Interviewer: The target is an SMI1/KNR4 family protein from Ottowia: MTSPTLQSLIERLNQAPFILPNEQVIWAPRRATPEAIAQVENALGQPIAGALREFLLLRGGGGLKSLPLSGIDPLHPLARNRGSILGDTLHWRAHGMPGRYIAIQRDAADQAPLCLDAQGGSEPPVIRWASGQAQPVASGFIDFYAASLEPVFRQAGI

The starting binder is a nanobody: QVQLVESGGGLVQAGGSLRLSCAASGRTSIINLVGWFRQAPGKERDIVAAIHWRDGRTYYADSVKGRFTISRDNAKNTVYLQMNSLKPEDTAVYYCNALAYKNIYETPYYSWGQGTQVTVSS

Predicted structure:
Amino acid sequence: MTSPTLQSLIERLNQAPFILPNEQVIWAPRRATPEAIAQVENALGQPIAGALREFLLLRGGGGLKSLPLSGIDPLHPLARNRGSILGDTLHWRAHGMPGRYIAIQRDAADQAPLCLDAQGGSEPPVIRWASGQAQPVASGFIDFYAASLEPVFRQAGI
Amino acid sequence: QVQLVESGGGLVQAGGSLRLSCAASGRTSIINLVGWFRQAPGKERDIVAAIHWRDGRTYYADSVKGRFTISRDNAKNTVYLQMNSLKPEDTAVYYCNALAYKNIYETPYYSWGQGTQVTVSS
Repeated sequence: MTSPTLQSLIERLNQAPFILPNEQVIWAPRRATPEAIAQVENALGQPIAGALREFLLLRGGGGLKSLPLSGIDPLHPLARNRGSILGDTLHWRAHGMPGRYIAIQRDAADQAPLCLDAQGGSEPPVIRWASGQAQPVASGFIDFYAASLEPVFRQAGI
Repeated sequence: QVQLVESGGGLVQAGGSLRLSCAASGRTSIINLVGWFRQAPGKERDIVAAIHWRDGRTYYADSVKGRFTISRDNAKNTVYLQMNSLKPEDTAVYYCNALAYKNIYETPYYSWGQGTQVTVSS
């Protein structure tokens, strides 16, 4: 079951390119499945919980071109390419990121990942892993996503 | 499928008014957003105004704010563009466009009308 707030954010985001022609929205080609998510959880040794799980089941990944989120493709759930949750997370683990973090944006501002803290409970917080430290970003995925989309929504009047 | 048919274009003198209509047919229940766009000769197609199908919130390009009004009549499945204080630079082909989708799980799509000419003489 998808949160009404997440559904509203996705619906509003889909409207942005209609009003603002230089804003692009590019979704993953396929939604994740519970089975594909479970394979990635097993490979990472961490749960994928909360609104991020709902987002993956709803859209698979991607979104606003300036803020694309890492995803899971059910046809290749263990793919290690840039933009896959597994690939992006393992990349940063190889560069010292603790195993509790799951990358949701591989190359955010300042060339540091945005991550879900998988050990932060049933609605895990979002952090930035930078300079060997976890910097808090949001108390959960919905708060993070809403805040990150707010400038675009305000510009479009939506 | 959603089909759109525009009407109401024509020739009008500067300072005049026109009302464009965009009649939607087919599966109109899946329409999310309807907008008017215009394309002048040699220029790219630009948004003019948009309206949310269900809640009626509106957007206007800066060049038309205060002069143009977008509205809807959901009983008739029709969106209107009331154009007042028309200027020669408003001359263009006006197109209606709908953003639609069956549900939040599917990629939305666009439906375009054929366009209606608006010519504003000085």

Where do they meet?

Designer: All the complexes here are modelled, so every structure and binding outcome is a prediction rather than a measurement. Numbering runs sequentially along each chain, without an antibody scheme.

The site is mostly helical. The nanobody's CDR1 loop meets target Glu11, Gln15, Phe18 and Ile19, with CDR2 and framework residues alongside. CDR3 shares this surface and extends to target Gln7, Arg31, Leu58 and Arg59.

Interviewer: What does N103D do in the binder's CDR3?

Designer: Asn103 has no lasting contact with the target. The mutation is predicted to improve binding, and this design becomes the current lead. Aspartate makes no stable contact either, so the contacts leave the gain unexplained.

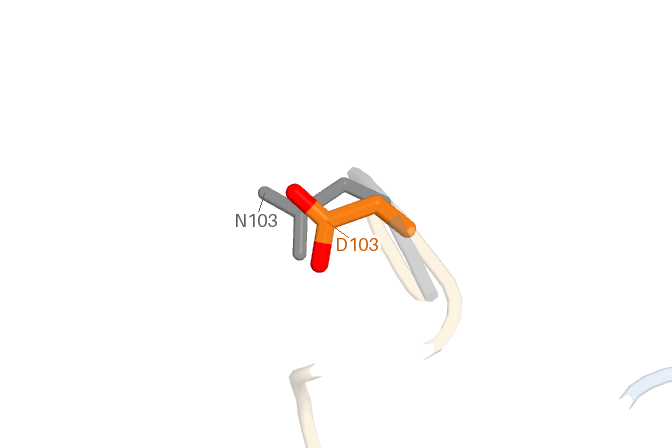
N103D, with no target residue near enough to draw; close-ups show the old side chain in gray, the new in orange and target residues in blue. Here and below, any dashes link polar atoms that lie close in one sampled model; only those that persist from model to model count as bonds in the text.

Interviewer: And L33R, in CDR1?

Designer: Leu33 rests against target Gln15 and Phe18. Predicted affinity decreases sharply. No reliable binding arrangement emerges, perhaps because a long, charged side chain fits poorly beside the aromatic ring.

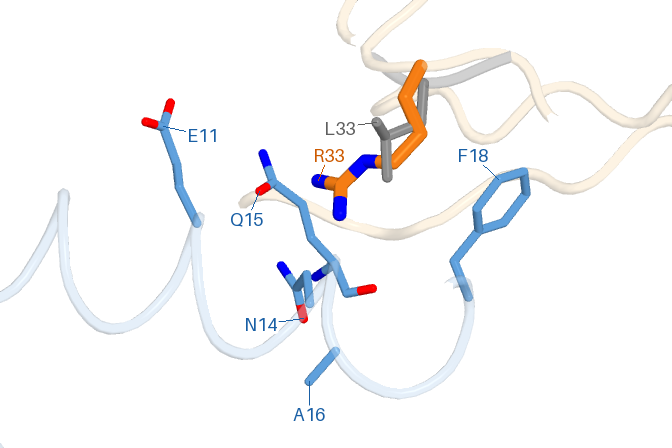
L33R laid onto the earlier design's pose, near target Glu11, Gln15 and Phe18.

Interviewer: What about I104L?

Designer: Ile104, in CDR3, touches target Gln7, Ile10, Glu11 and Leu58, and its backbone hydrogen-bonds to target Arg59. This design scores far above the current lead and replaces it. Leucine keeps all those contacts except Ile10, while binder Asn32 gains a hydrogen bond to target Glu11. Moving the side chain's branch away from the backbone may let the loop sit more comfortably.

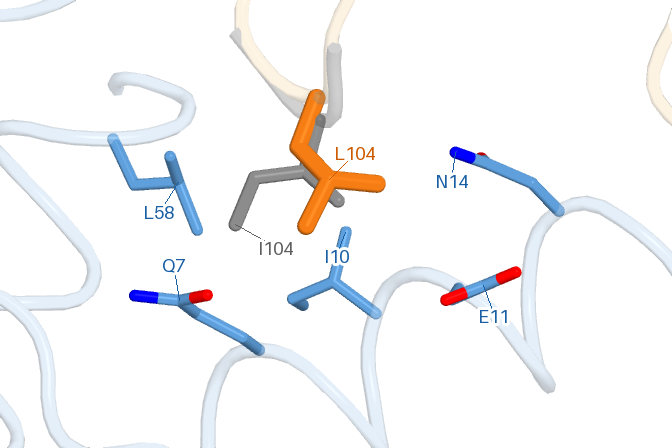
I104L among target Gln7, Ile10, Glu11 and Leu58.

Interviewer: How does T107S fare?

Designer: Thr107, in CDR3, hydrogen-bonds to target Arg59. The mutation is predicted to impair binding severely. Serine keeps that bond, but binder Asn32 loses its bond to target Glu11. Threonine's extra methyl group may help hold the loop's shape.

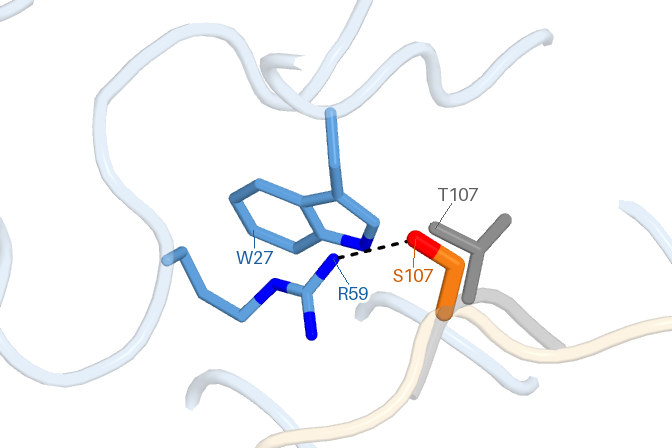
T107S beside target Trp27 and Arg59.

Interviewer: What happens with L33I?

Designer: Leu33 still lies against target Gln15 and Phe18. The design scores far below the current lead. Isoleucine keeps only the Phe18 contact, which suggests that leucine's shape matters as well as its hydrophobicity.

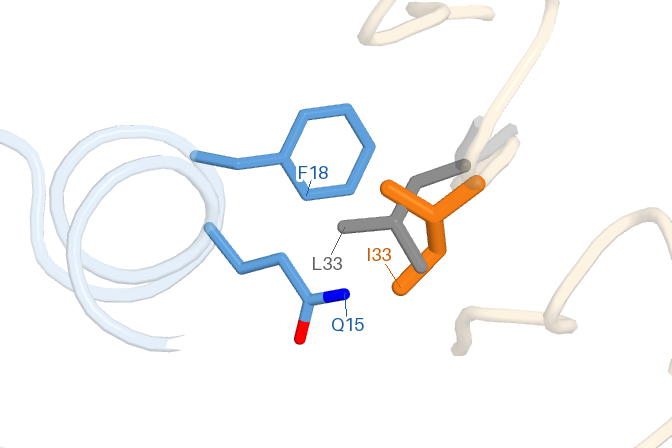
L33I with target Gln15 and Phe18.

Interviewer: And T107E?

Designer: This again replaces the threonine bonded to target Arg59, and predicted affinity decreases. Glutamate forms a salt bridge with that arginine, and binder Leu104 picks up target Ile10, but binder Tyr105 loses its backbone bond to target Arg59. As with serine, giving up the branched threonine may disturb the loop, at a cost the charge pair does not repay.

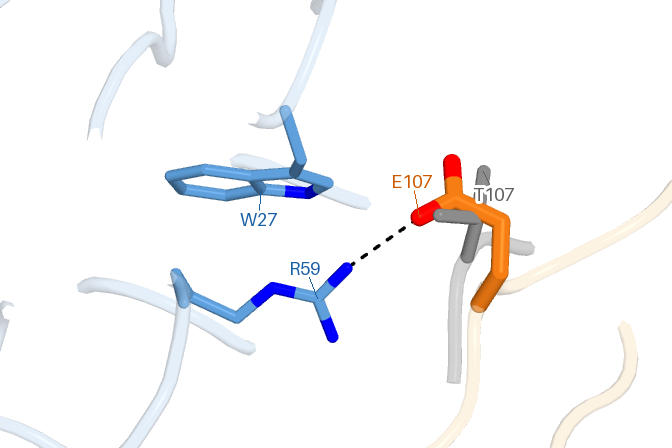
T107E near target Trp27 and Arg59.

Interviewer: What does L99R do?

Designer: Leu99, in CDR3, sits against target Gln15 and Phe18. Arginine is predicted to impair binding greatly. The complex cannot be modelled with confidence, possibly because a charge is costly to bury here.

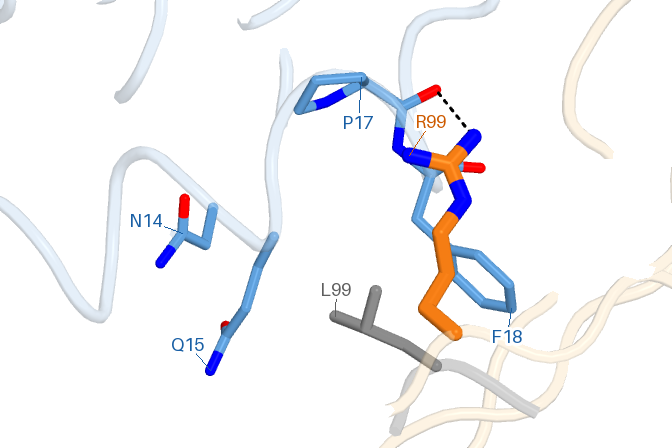
L99R with target Asn14, Gln15, Pro17 and Phe18.

Interviewer: How about N32R?

Designer: Asn32, in CDR1, hydrogen-bonds to target Glu11 and Gln15. Predicted affinity is essentially unchanged, so the current lead stays. Arginine trades those bonds for a salt bridge to target Glu11, which binder Tyr101 now also touches and hydrogen-bonds to. The gains and losses seem to cancel.

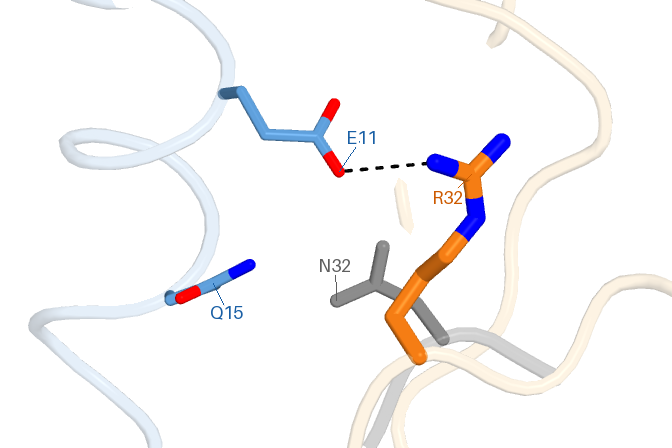
N32R beside target Glu11 and Gln15.

Interviewer: And L99W?

Designer: It replaces the leucine on target Gln15 and Phe18, and the design scores far below the current lead. Its placement on the target is uncertain. Tryptophan is hydrophobic, but probably too bulky for this space.

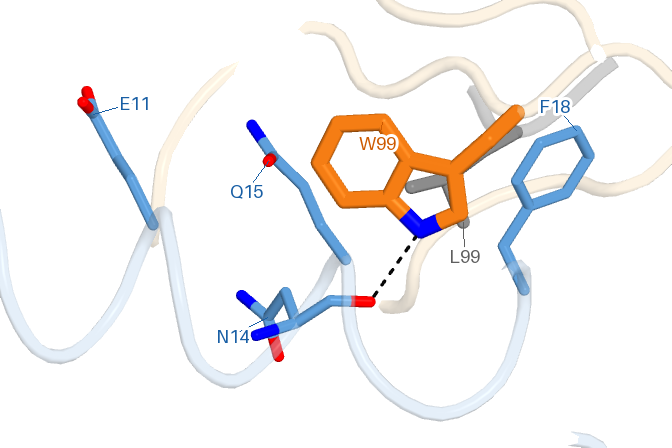
L99W near target Glu11, Asn14, Gln15 and Phe18.

Interviewer: What comes of E106D?

Designer: Glu106, in CDR3, bonds to target Arg59 through its backbone. Predicted affinity decreases steeply. Aspartate preserves that hydrogen bond, but neighbouring binder Thr107 loses its own to the same arginine. The shorter side chain may shift the loop's conformation.

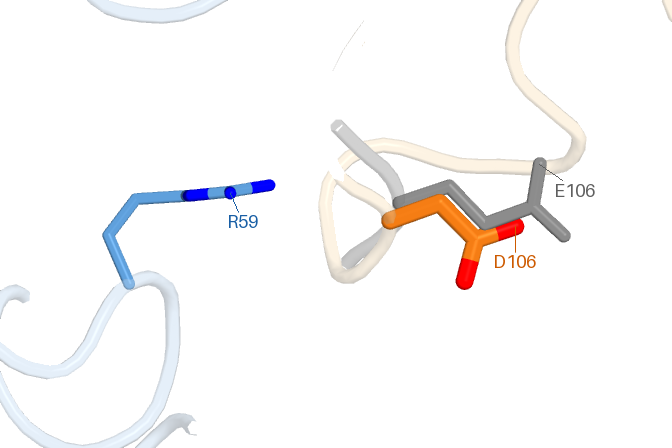
E106D with target Arg59.

Interviewer: What about Y101K?

Designer: In the current lead, CDR3's Tyr101 leans on target Asn14. The mutation is predicted to impair binding heavily, and it leaves no dependable model of the complex. A flexible, charged lysine presumably cannot replace the ring's flat surface.

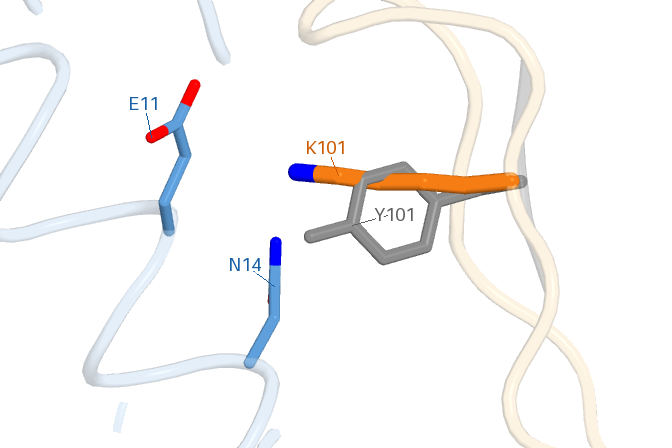
Y101K beside target Glu11 and Asn14.

Interviewer: And G35V?

Designer: Gly35, in CDR1, only grazes target Phe18. With valine, the design scores far below the current lead and has no clear binding position. Glycine's lack of a side chain may leave room that the target's ring needs.

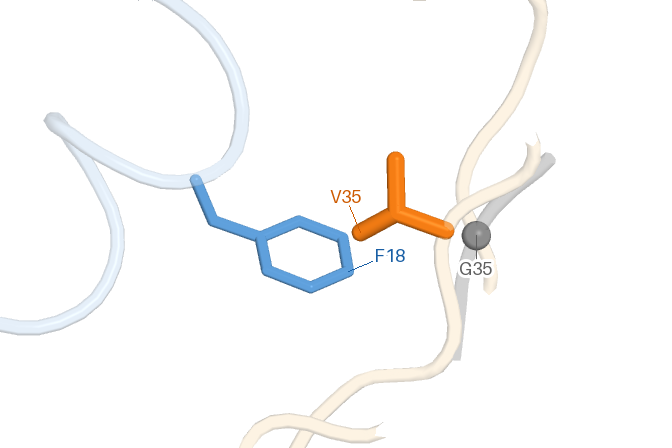
G35V laid onto the earlier design's pose, beside target Phe18.

Interviewer: What does H52G do?

Designer: His52, in CDR2, makes only marginal contact with target Gln15 at this stage. Predicted affinity increases, and this design becomes the current lead, keeping N103D/I104L. Glycine has no persistent target contact. Removing histidine might ease crowding or free the loop, but the contacts do not settle why it helps.

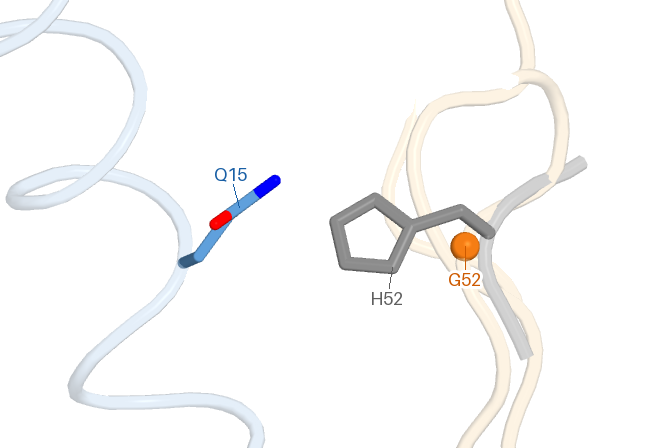
H52G near target Gln15.

Interviewer: How does A98N fare?

Designer: Ala98, in CDR3, brushes target Phe18. Predicted affinity decreases greatly, and the nanobody cannot be placed reliably. A larger, polar side chain may disrupt packing at the loop's base.

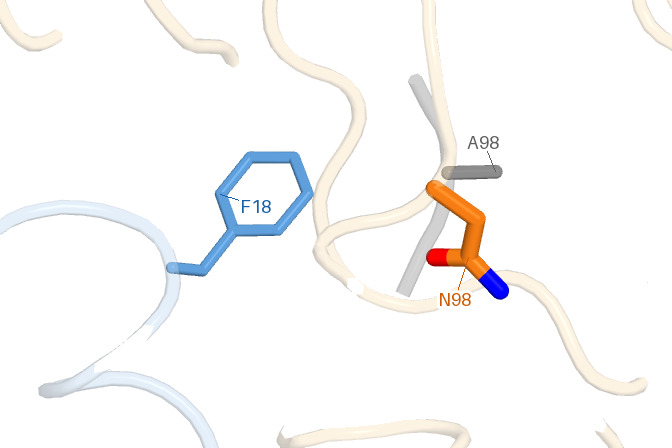
A98N laid onto the earlier design's pose, near target Phe18.

Interviewer: And L99Y?

Designer: Leu99 still contacts target Gln15 and Phe18. Tyrosine is predicted to impair binding severely, with no trustworthy arrangement of the complex. Arginine, tryptophan and tyrosine differ chemically but are all larger than leucine, so limited space is the simplest inference.

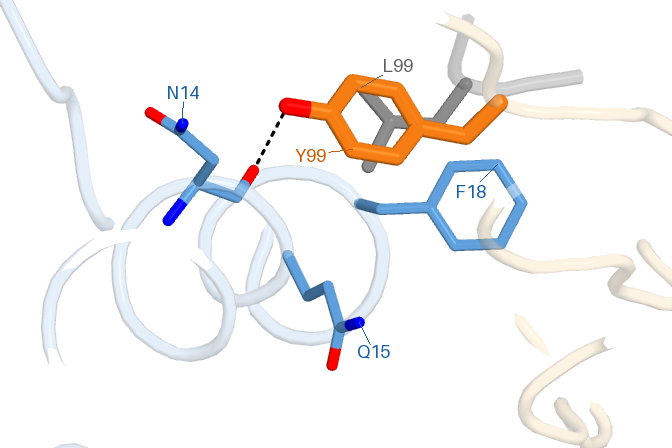
L99Y with target Asn14, Gln15 and Phe18.

Interviewer: What happens with L104Q?

Designer: Leu104 lies against target Gln7, Glu11 and Leu58, with its backbone bonded to target Arg59. The design scores far below the current lead. Glutamine retains these contacts apart from Glu11, and binder Tyr105 loses its backbone bond to target Arg59. Taken with isoleucine, this suggests the position favors both a nonpolar side chain and leucine's particular shape.

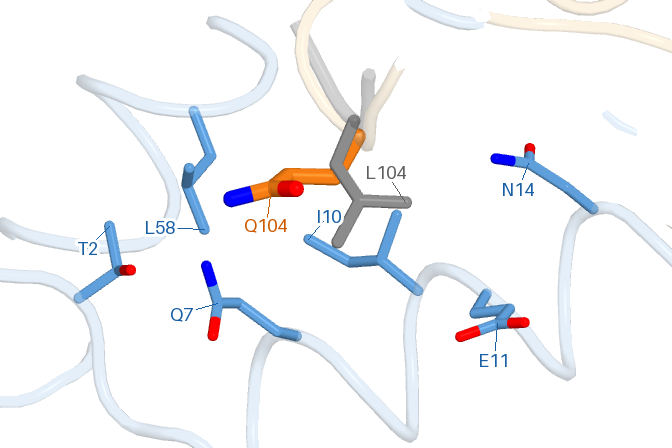
L104Q among target Gln7, Ile10, Glu11 and Leu58.

Interviewer: Which design comes out best overall?

Designer: The one carrying H52G/N103D/I104L, which scores far above the start and has a confidently predicted interface: QVQLVESGGGLVQAGGSLRLSCAASGRTSIINLVGWFRQAPGKERDIVAAIGWRDGRTYYADSVKGRFTISRDNAKNTVYLQMNSLKPEDTAVYYCNALAYKDLYETPYYSWGQGTQVTVSS

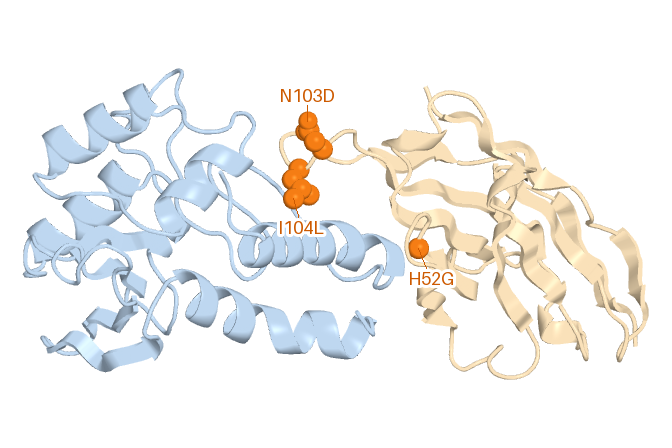
The whole final complex, with the target pale blue, the binder pale orange and the H52G/N103D/I104L changes as orange spheres.

Interviewer: So what does this target want from a binder?

Designer: The predictions favor a close, largely hydrophobic fit around target Phe18, supplied by binder Leu33, Phe37, Ala50, Asn97, Leu99 and Tyr110. Leucine is preferred to every alternative tried at binder positions 33 and 99, and nearby Gly35 and Ala98 appear best left small. Binder Ile47 and Tyr59 cover target Ile19, and the ring of binder Tyr101 rests on target Asn14.

They also favor a CDR3 that sets Leu104 and Tyr105 against target Leu58 and holds target Arg59 with hydrogen bonds, from Thr107 and the backbone of binder residues 104 to 106. Glutamate at 106 and threonine at 107 seem to support that shape. There is more freedom elsewhere on the binder: position 32 accepts asparagine or arginine opposite target Glu11, and Asp103 and Gly52 are favored without lasting contacts.

The predictions argue against adding bulk or charge around target Phe18, and against trading away the loop's hydrogen bonds to target Arg59, even for a salt bridge. They also warn against assuming that a similar side chain is interchangeable, since moving or removing a single carbon can change predicted affinity greatly in either direction.